Interviewer: What is the target, and where does the binder sit?

Designer: The target is a bacterial enzyme, N,N'-diacetylbacillosaminyl-diphospho-undecaprenol alpha-1,3-N-acetylgalactosaminyltransferase. The site is a mostly helical surface, rich in hydrophobic side chains, with some polar and positively charged ones among them. Every structure and binding outcome here is computed rather than measured.

Interviewer: The target sequence is: MKVLIVANDSDGLIKFRGLLLKNFIQSSYEVACIIPLNDKCNRSRAENELKNVGCKLFFVRMDQRGMNPNNDIKLFLNYKKIIKSWMPQLVLTYTIKPNIYAGLACRFLKVPYVENITGLGTAFQNDGILKKMVIFMYKQALVKTKLVFFENIENRDVMVNLGIISKEKSHVLAGAGVDLEYFSYLDYPDEEKKTRFLFIGRVMKEKGINELFFALENLNSNGIKCTLDILGRYEENYSKKLKKYEDEGWLKYYGVQEDVRPYIKRCHCFVLPSWHEGMANTNLENASCGRPIITSRIHGCLEAVIEGKTGYLCESKNVESLIKAMQRFIELPYEEKKKMGIEGRKYMEIEFDKKKVVAETLNVIKSRI

The starting design, a 68-residue minibinder, is: SEEEQAAEDDRVLAEFPEADTPPEGKLLYTRRFQRKLRRMLREGELTPEEAAFFLTVLAEKAPGYRFQ

The predicted pose of the binder on its target:
């Protein structure tokens, strides 16, 4: 049986879906992938990993950042050509352009397809002409879909309420899951006078970084000793703030790191006070390593936390709520902090295990296709 | 390294697919592009349903939107 996977990025495909691809091949599927053809040196690494799993590769040119009608028609025609020539019996699409244009190609070629809506994106954050265009395009692409996977219930409900997909054709997964072996439990750090917080993500306002800076500054100025380690790329407007706060002694910026686990190991608590997320993988990764989580009470974040047991939730865009959650954590006895991390790891093993998410994905596809 | 930067970019992009790169919000609708689609229809490169999709997206859902 031939299965075609259509993605907008080869590195993300192998990183988040590599186990799914491996399981298709182990189940005697012939697997191919359509991935973008771009001038980047990282392509050969991801290509090799996809080939090593056993995938056949097809390439398309894709403008990942824009909407250009000429480029989008070419993309659609290229998807149609590949699907027509390779003759897959099932197509899986990931992210908006594959979902729209490969989905549309499958609809018109009458090839069974399943779409994966991993996040709604900024088009759905603002009312405007772009949102209306995306709603229309999704409605057309999804007319003949067999199934749509979502990564949280709120995103599924948004798409259902807009009339884009029926509830009966939808299924909510626990995101892409977390690799429990790679993000294995890490011994909890020793008790210290300073509580060590970790943030992993792009340093930008939508991640709640300004609220987090204020919270750290406020707690330290009131004699509550805590520090913040930051991993990730920053928007250029944060350069001076990062340097200032490092000079003040409570922040350390480490930049982009290939392996985040040494930094997870050293922290007492992970903090991600984002304004919006699809499914925040860094919450899952840190919880999997046995770290308590402080994150926002929004879908895409709150699913990672059993409040009071594995971490705390704060209100989005609310500095006072964040300060209260952080102070409440700092004031816990050391053994309770450690226990909170252990309970978070157990929660990930039960609800977010990537092996279980992949098995669920395959079982739902088999039952519906 | 550049590989580390690519991995972090992929982590961030996986949280915000396509949403991080929507167009500036300007599309150019021209009679030349409409004629191109109609020619593709006549020549069999597009089916009527396919051509209708692209014409509708450009003409009705983004009126006055100009493509540079």
């Amino acid at each position: 049986m031939k299965v075609l996977i259509v993605a907008n990025d080869s590195d993300g495909l192998i990183k988040f879906r590599g186990l799914l691809l491996k399981n298709f091949i182990q189940s005697s599927y012939e697997v191919a992938c359509i991935i973008p053809l771009n001038d980047k040196c990282n392509r050969s690494r991801a290509e090799n990993e996809l080939k090593n799993v056993g995938c056949k590769l097809f390439f398309v040119r894709m403008d990942q950042r824009g909407m250009n009608p000429n480029n989008d028609i070419k993309l659609f025609l290229n998807y149609k050509k590949i699907i027509k020539s390779w003759m897959p019996q099932l197509v899986l699409t990931y992210t908006i352009k594959p979902n729209i244009y490969a989905g549309l190609a499958c609809r018109f070629l009458k090839v069974p397809y399943v779409e994966n809506i991993t996040g709604l994106g900024t088009a759905f954050q603002n009312d405007g002409i772009l949102k209306k265009m995306v709603i229309f395009m999704y409605k057309q692409a999804l007319v003949k879909t067999k199934l749509v996977f979502f990564e949280n219930i709120e995103n599924r409900d948004v798409m259902v309420n807009l009339g884009i997909i029926s509830k009966e054709k939808s299924h909510v997964l626990a995101g892409a899951g977390v690799d429990l072996e790679y993000f294995s439990y890490l011994d909890y750090p020793d008790e210290e006078k300073k509580t060590r917080f970790l943030f992993i993500g792009r340093v930008m306002k939508e991640k709640g970084i300004n609220e987090l800076f204020f919270a750290l500054e406020n707690l330290n100025s009131n004699g509550i000793k805590c520090t913040l380690d930051i991993l990730g790329r920053y928007e250029e407007n944060y350069s001076k703030k990062l340097k200032k706060y490092e000079d003040e002694g409570w922040l350390k910026y480490y930049g982009v790191q290939e392996d985040v686990r040494p930094y997870i190991k050293r922290c007492h608590c992970f903090v991600l006070p984002s304004w919006h997320e699809g499914m925040a993988n860094t919450n899952l990764e840190n919880a999997s390593c046995g770290r308590p989580i402080i994150t926002s009470r929004i879908h895409g974040c709150l699913e990672a936390v059993i409040e009071g047991k594995t971490g705390y939730l704060c209100e989005s865009k609310n500095v006072e709520s964040l300060i209260k959650a952080m102070q409440r954590f700092i004031e816990l006895p050391y053994e309770e902090k450690k226990k909170m991390g252990i309970e978070g790891r157990k929660y990930m093993e039960i609800e977010f295990d990537k092996k279980k998410v992949v098995a669920e994905t395959l079982n739902v596809i088999k039952s519906r296709i | 390294s550049e590989e580390e930067q690519a991995a972090e970019d992929d982590r961030v992009l996986a949280e915000f697919p396509e949403a991080d790169t929507p167009p500036e919000g300007k599309l150019l609708y021209t009679r030349r592009f409409q004629r191109k689609l109609r020619r593709m229809l006549r020549e069999g490169e597009l089916t009527p349903e396919e051509a209708a999709f692209f014409l509708t997206v450009l003409a009705e859902k983004a009126p006055g939107y100009r493509f540079q």

The first change is E49F, in the binder's third helix, where the glutamate rests against target F108. Would you keep this variant or drop it?

Designer: Drop it; predicted binding suffers. No reliable bound arrangement emerges, so contacts can't explain the loss. A nearby target ring is apparently not reason enough to make this position aromatic.

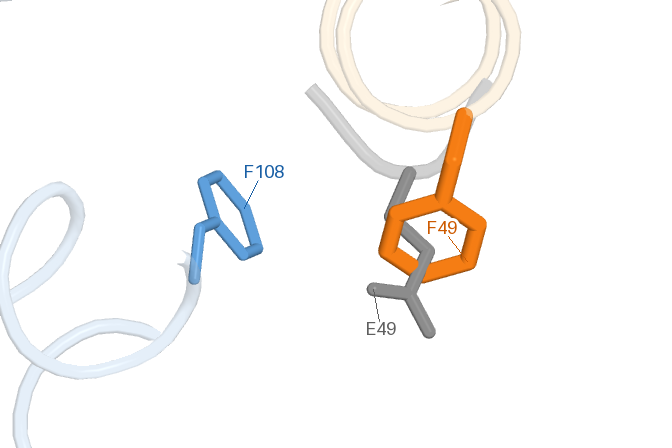
E49F is shown beside target F108, with the old side chain gray, the new one orange and the target's residues blue. Only one of the repeated predictions is pictured each time, with dashes for its possible hydrogen bonds; only those that persist from model to model count as bonds in the text.

Interviewer: In the binder's second helix, F33 touches target P69, N70 and I73. Does binding rise after F33M?

Designer: Yes, predicted binding rises sharply, and this becomes the running best. Methionine touches the same residues, while the binder shifts and its Y29 gains a hydrogen bond to target N68. A flexible hydrophobic chain may let the helix settle where a rigid ring doesn't.

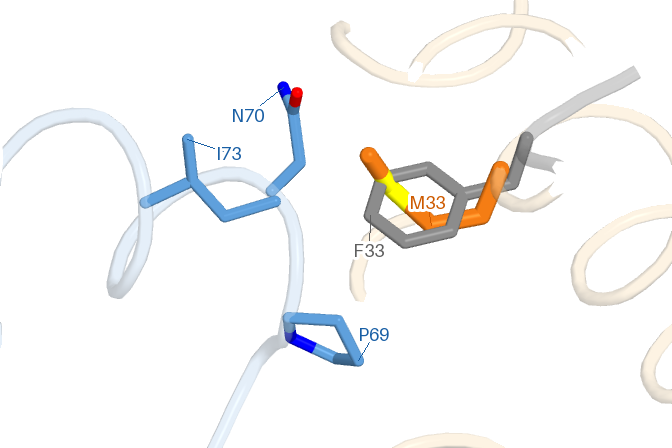
F33M is shown with target P69, N70 and I73.

Interviewer: Binder E50, in the third helix, lies against target F76, K80 and F108 and forms a salt bridge with K80. What is your verdict on E50K: tighter, looser or the same?

Designer: Much looser, by prediction, with no dependable placement on the target. Reversing the charge probably turns attraction to K80 into repulsion.

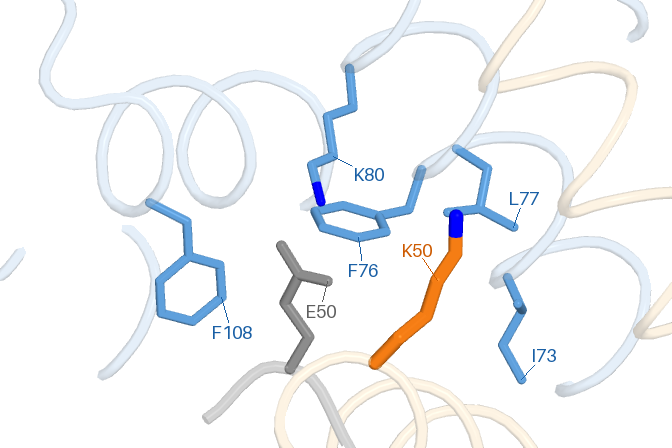
E50K is laid onto the earlier design's pose, with target I73, F76, L77, K80 and F108.

Interviewer: P17N/M33N changes a binder loop proline with no lasting target contact, plus the methionine against target P69, N70 and I73. Keep or drop?

Designer: Drop it; predicted binding suffers badly, and the binder's position becomes uncertain. Short, polar asparagine is plausibly a poor partner for P69 and I73, but losing proline could also loosen the loop. The two effects can't be separated.

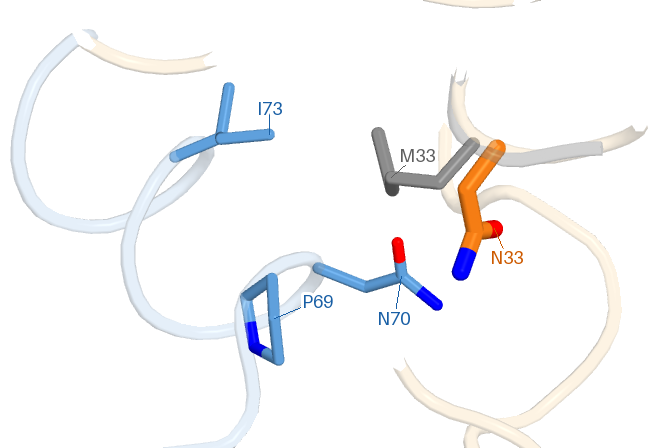
M33N is shown with target P69, N70 and I73.

Interviewer: M33Y/A52E replaces that same methionine, along with a third-helix alanine that has no regular partner on the target. Does binding rise?

Designer: No, it is predicted to fall. Y33 touches target P69 and I73 but not N70, the binder shifts, and its Y29 loses contact with P69. E52 doesn't engage the target. A ring at 33 may again fit less well than methionine, though A52E could share the blame.

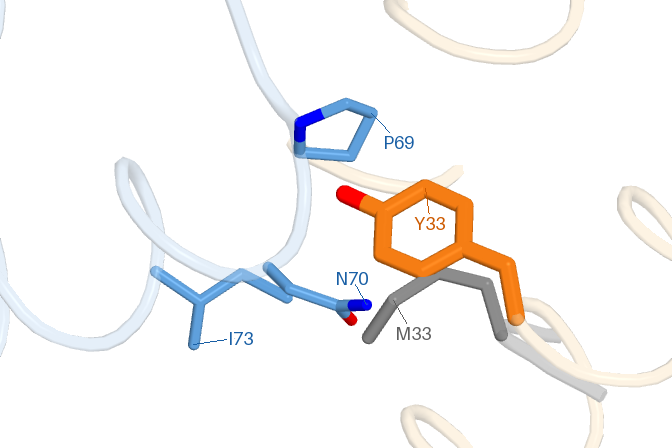
M33Y is shown beside target P69, N70 and I73.

Interviewer: Binder V57, in the third helix, nestles against target F136 and M137. Is V57F tighter, looser or the same?

Designer: Far looser in the prediction. There is no trustworthy bound structure to inspect, but the likely problem is size: phenylalanine stays hydrophobic while demanding much more room than valine.

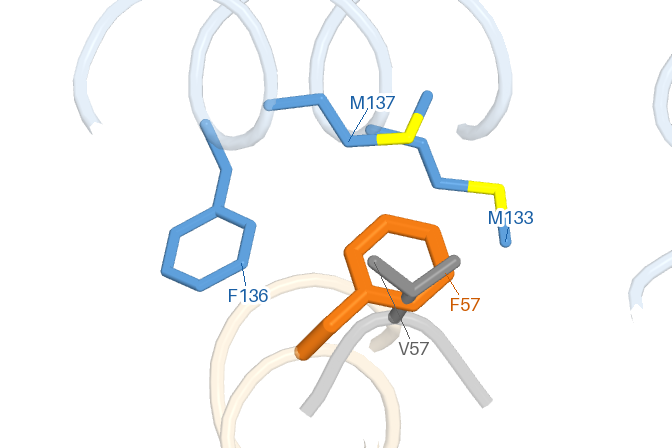
V57F is shown with target M133, F136 and M137.

Interviewer: E50A trims the binder glutamate that touches target F76 and F108 and pairs with K80. Would you keep it?

Designer: Drop it; computed binding suffers greatly, and no convincing complex forms. Alanine brings no positive charge, so repulsion can't be the whole story at this position. Losing the salt bridge and side-chain packing seems costly in itself.

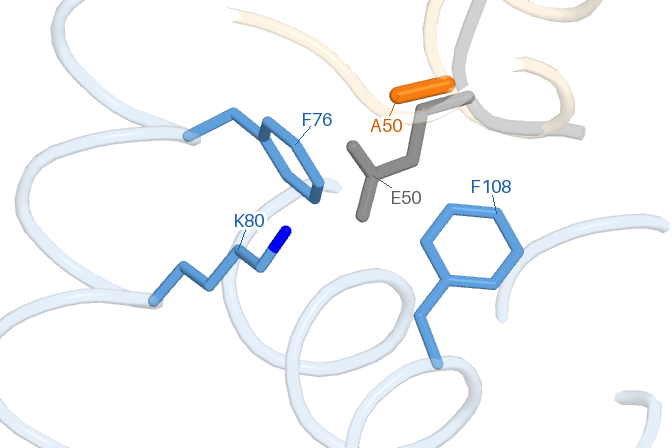
E50A is shown with target F76, K80 and F108.

Interviewer: E50Y puts a ring in place of that glutamate, next to target F76, K80 and F108. Does binding rise?

Designer: No, predicted binding falls steeply, again without a reliable placement. Tyrosine offers bulk and a hydroxyl but no negative charge, which suggests that filling the space can't replace the pairing with K80.

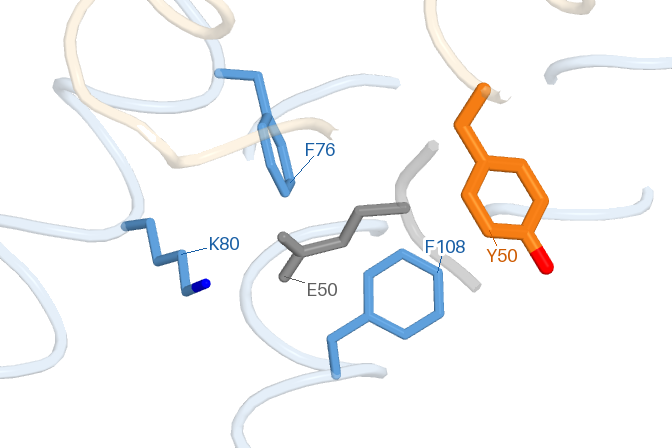
E50Y is laid onto the earlier design's pose, with target F76, K80 and F108.

Interviewer: In F16P/E60Y, the binder's loop residue F16 starts without a stable target contact, and its third-helix E60 touches target M133. What is the verdict?

Designer: Tighter, as modelled, so both changes join F33M in the running best. The binder shifts, P16 meets target N68, and Y60 spreads across I129, K132, M133 and F136. Proline may stiffen the loop, and tyrosine may cover more hydrophobic surface, but this variant doesn't tell us which matters.

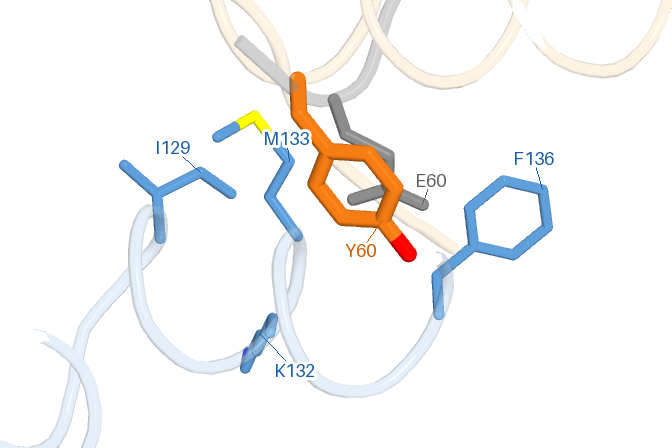
E60Y is shown with target I129, K132, M133 and F136.

Interviewer: P63A replaces a proline in the binder's third helix that makes no consistent contact with the target. Keep or drop?

Designer: Keep it; predicted binding improves, making this the running best. A63 now touches target I129, although binder L13 loses its packing against N70 and binder M40 loses I73. Proline disrupts helical hydrogen bonding whereas alanine favors helices, so this stretch may sit more steadily against the target.

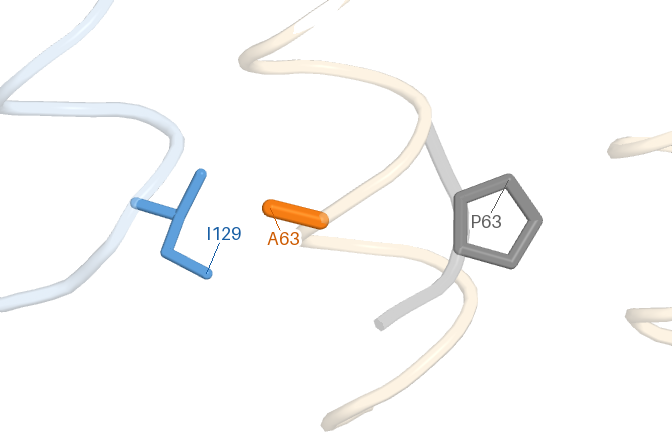
P63A is shown with target I129, the old binder laid onto the new pose.

Interviewer: Binder F54, also in the third helix, contacts target I73, F76 and Y101. Does F54E raise binding?

Designer: No, predicted binding stays about flat, and F54 is retained. E54 touches only I73, and binder L46 gains contact with I73 as binder L37 loses it. That rearrangement may compensate, but the contacts don't really explain why a charge is tolerated on such a hydrophobic patch.

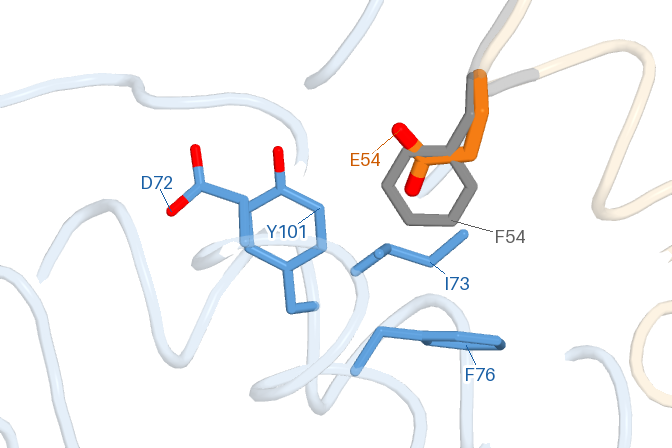
F54E is shown with target D72, I73, F76 and Y101.

Interviewer: E50M swaps the binder glutamate beside target F76, K80 and F108 for a flexible, uncharged chain. Tighter, looser or the same?

Designer: Much looser, the prediction says. The binder sits differently, with M50 against target F76 and L104 and no salt bridge. Methionine has roughly glutamate's reach, so this strengthens the inference that the negative charge matters.

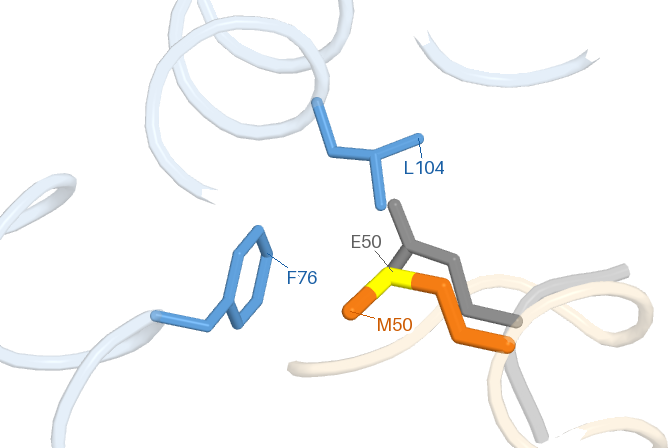
E50M is shown with target F76 and L104, the old binder laid onto the new pose.

Interviewer: Y60E restores the binder's starting glutamate where tyrosine covers target I129, K132, M133 and F136. Would you keep it or drop it?

Designer: Either way; predicted binding hardly shifts, and the running best keeps Y60. Glutamate reaches only M133, and binder A63 loses I129. Tyrosine's wider contact therefore seems dispensable here. That hints at F16P as the source of the earlier gain, though P63A has since changed the background.

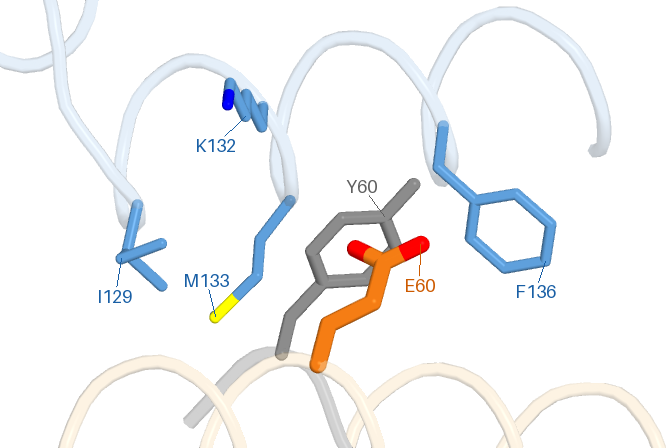
Y60E is shown with target I129, K132, M133 and F136.

Interviewer: Binder K61, in the third helix, hydrogen-bonds to the backbone of target M67 and lies against M67, P69 and M133. Does binding rise with K61M?

Designer: No, it stays roughly level in the prediction, so K61 remains. Methionine keeps P69 and M133 but gives up M67, while binder L13 regains packing against target N70. Nonpolar packing may make up for the missing hydrogen bond.

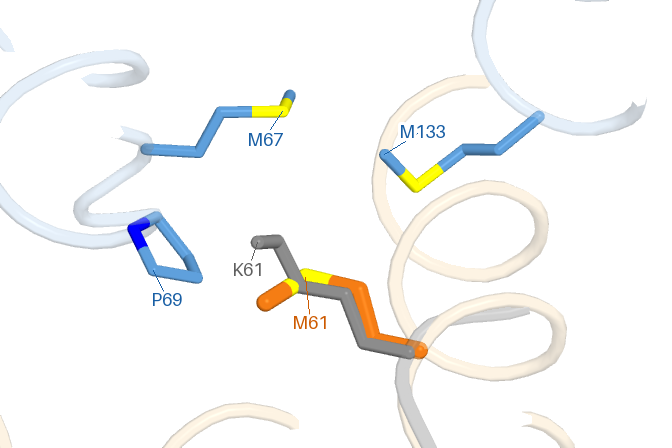
K61M is shown with target M67, P69 and M133.

Interviewer: Near the end of the binder's third helix, F67 leans on target I129. What is your verdict on F67Y?

Designer: About the same predicted binding, so F67 stays. Tyrosine only grazes I129, and binder M40 regains contact with target I73. This position may be too peripheral for an added hydroxyl to matter much.

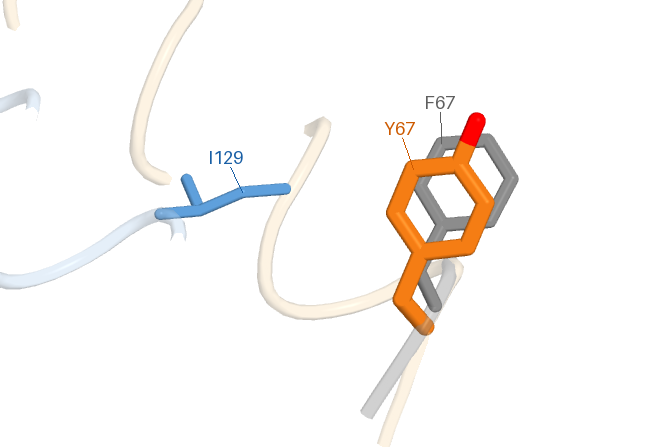
F67Y is shown beside target I129.

Interviewer: F54Y adds a hydroxyl to the binder ring that meets target I73, F76 and Y101. Keep or drop?

Designer: Either way; computed binding is essentially unchanged, and the running best keeps F54. Tyrosine preserves the same contacts. With glutamate also tolerated, this position appears less demanding than its hydrophobic neighbors would suggest.

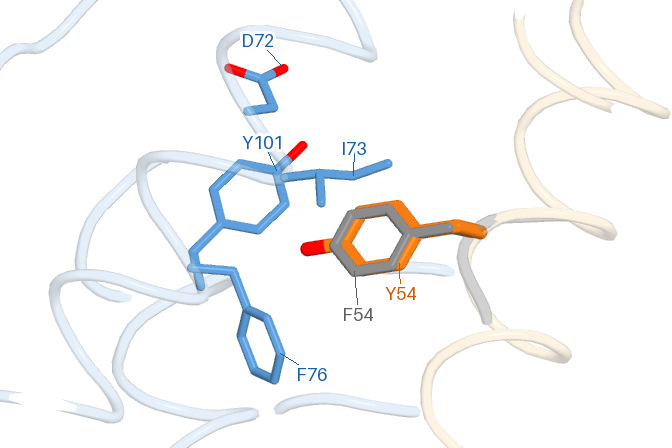
F54Y is shown with target D72, I73, F76 and Y101.

Interviewer: E18P/G64Y changes a binder loop glutamate with no persistent target contact and a third-helix glycine that just brushes target I129. Does binding rise?

Designer: Yes, predicted binding rises, and both changes enter the running best. Y64 lies against target I129 and L130, while P18 still has no steady partner. Tyrosine may cover those hydrophobic side chains and support the helix better than glycine, and proline may restrain the loop. Neither can be credited alone.

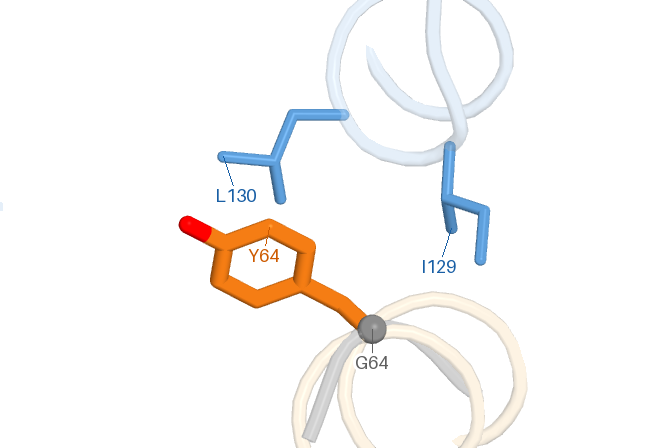
G64Y is shown with target I129 and L130.

Interviewer: Which design comes out best overall?

Designer: The one carrying F16P/E18P/F33M/E60Y/P63A/G64Y. Its predicted binding is far better than the start's, and its interface is modelled with confidence.

Its sequence is: SEEEQAAEDDRVLAEPPPADTPPEGKLLYTRRMQRKLRRMLREGELTPEEAAFFLTVLAYKAAYYRFQ

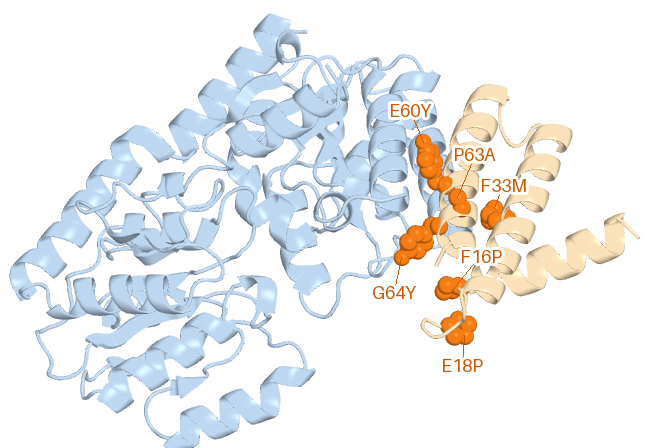
The whole final complex is shown with the target pale blue, the binder pale orange and the side chains that differ from the start as orange spheres.

Interviewer: What, then, does this target want from a binder?

Designer: The predictions favor a helix laid along its hydrophobic surface, with glutamate at binder position 50 to pair with target K80 and a compact valine at 57 against F136 and M137. On the neighboring helix, they favor flexible methionine at 33 against target P69, N70 and I73. Binder F53, T56 and L58 add packing, and Y29 and K36 add hydrogen bonds, though no variant changes them.

They also favor alanine over proline at 63, near target I129. Loop prolines at 16 and 18 do well in combination with tyrosines at 60 and 64, although Y60 can revert with little effect. Positions 54, 61 and 67 tolerate the replacements tried.

As for what to avoid, predicted binding suffers heavily when E50 becomes positive or neutral, or when V57 becomes a bulky phenylalanine. Phenylalanine is also disfavored at 33 and 49, and asparagine or tyrosine at 33 is suspect, though each appears only alongside another change.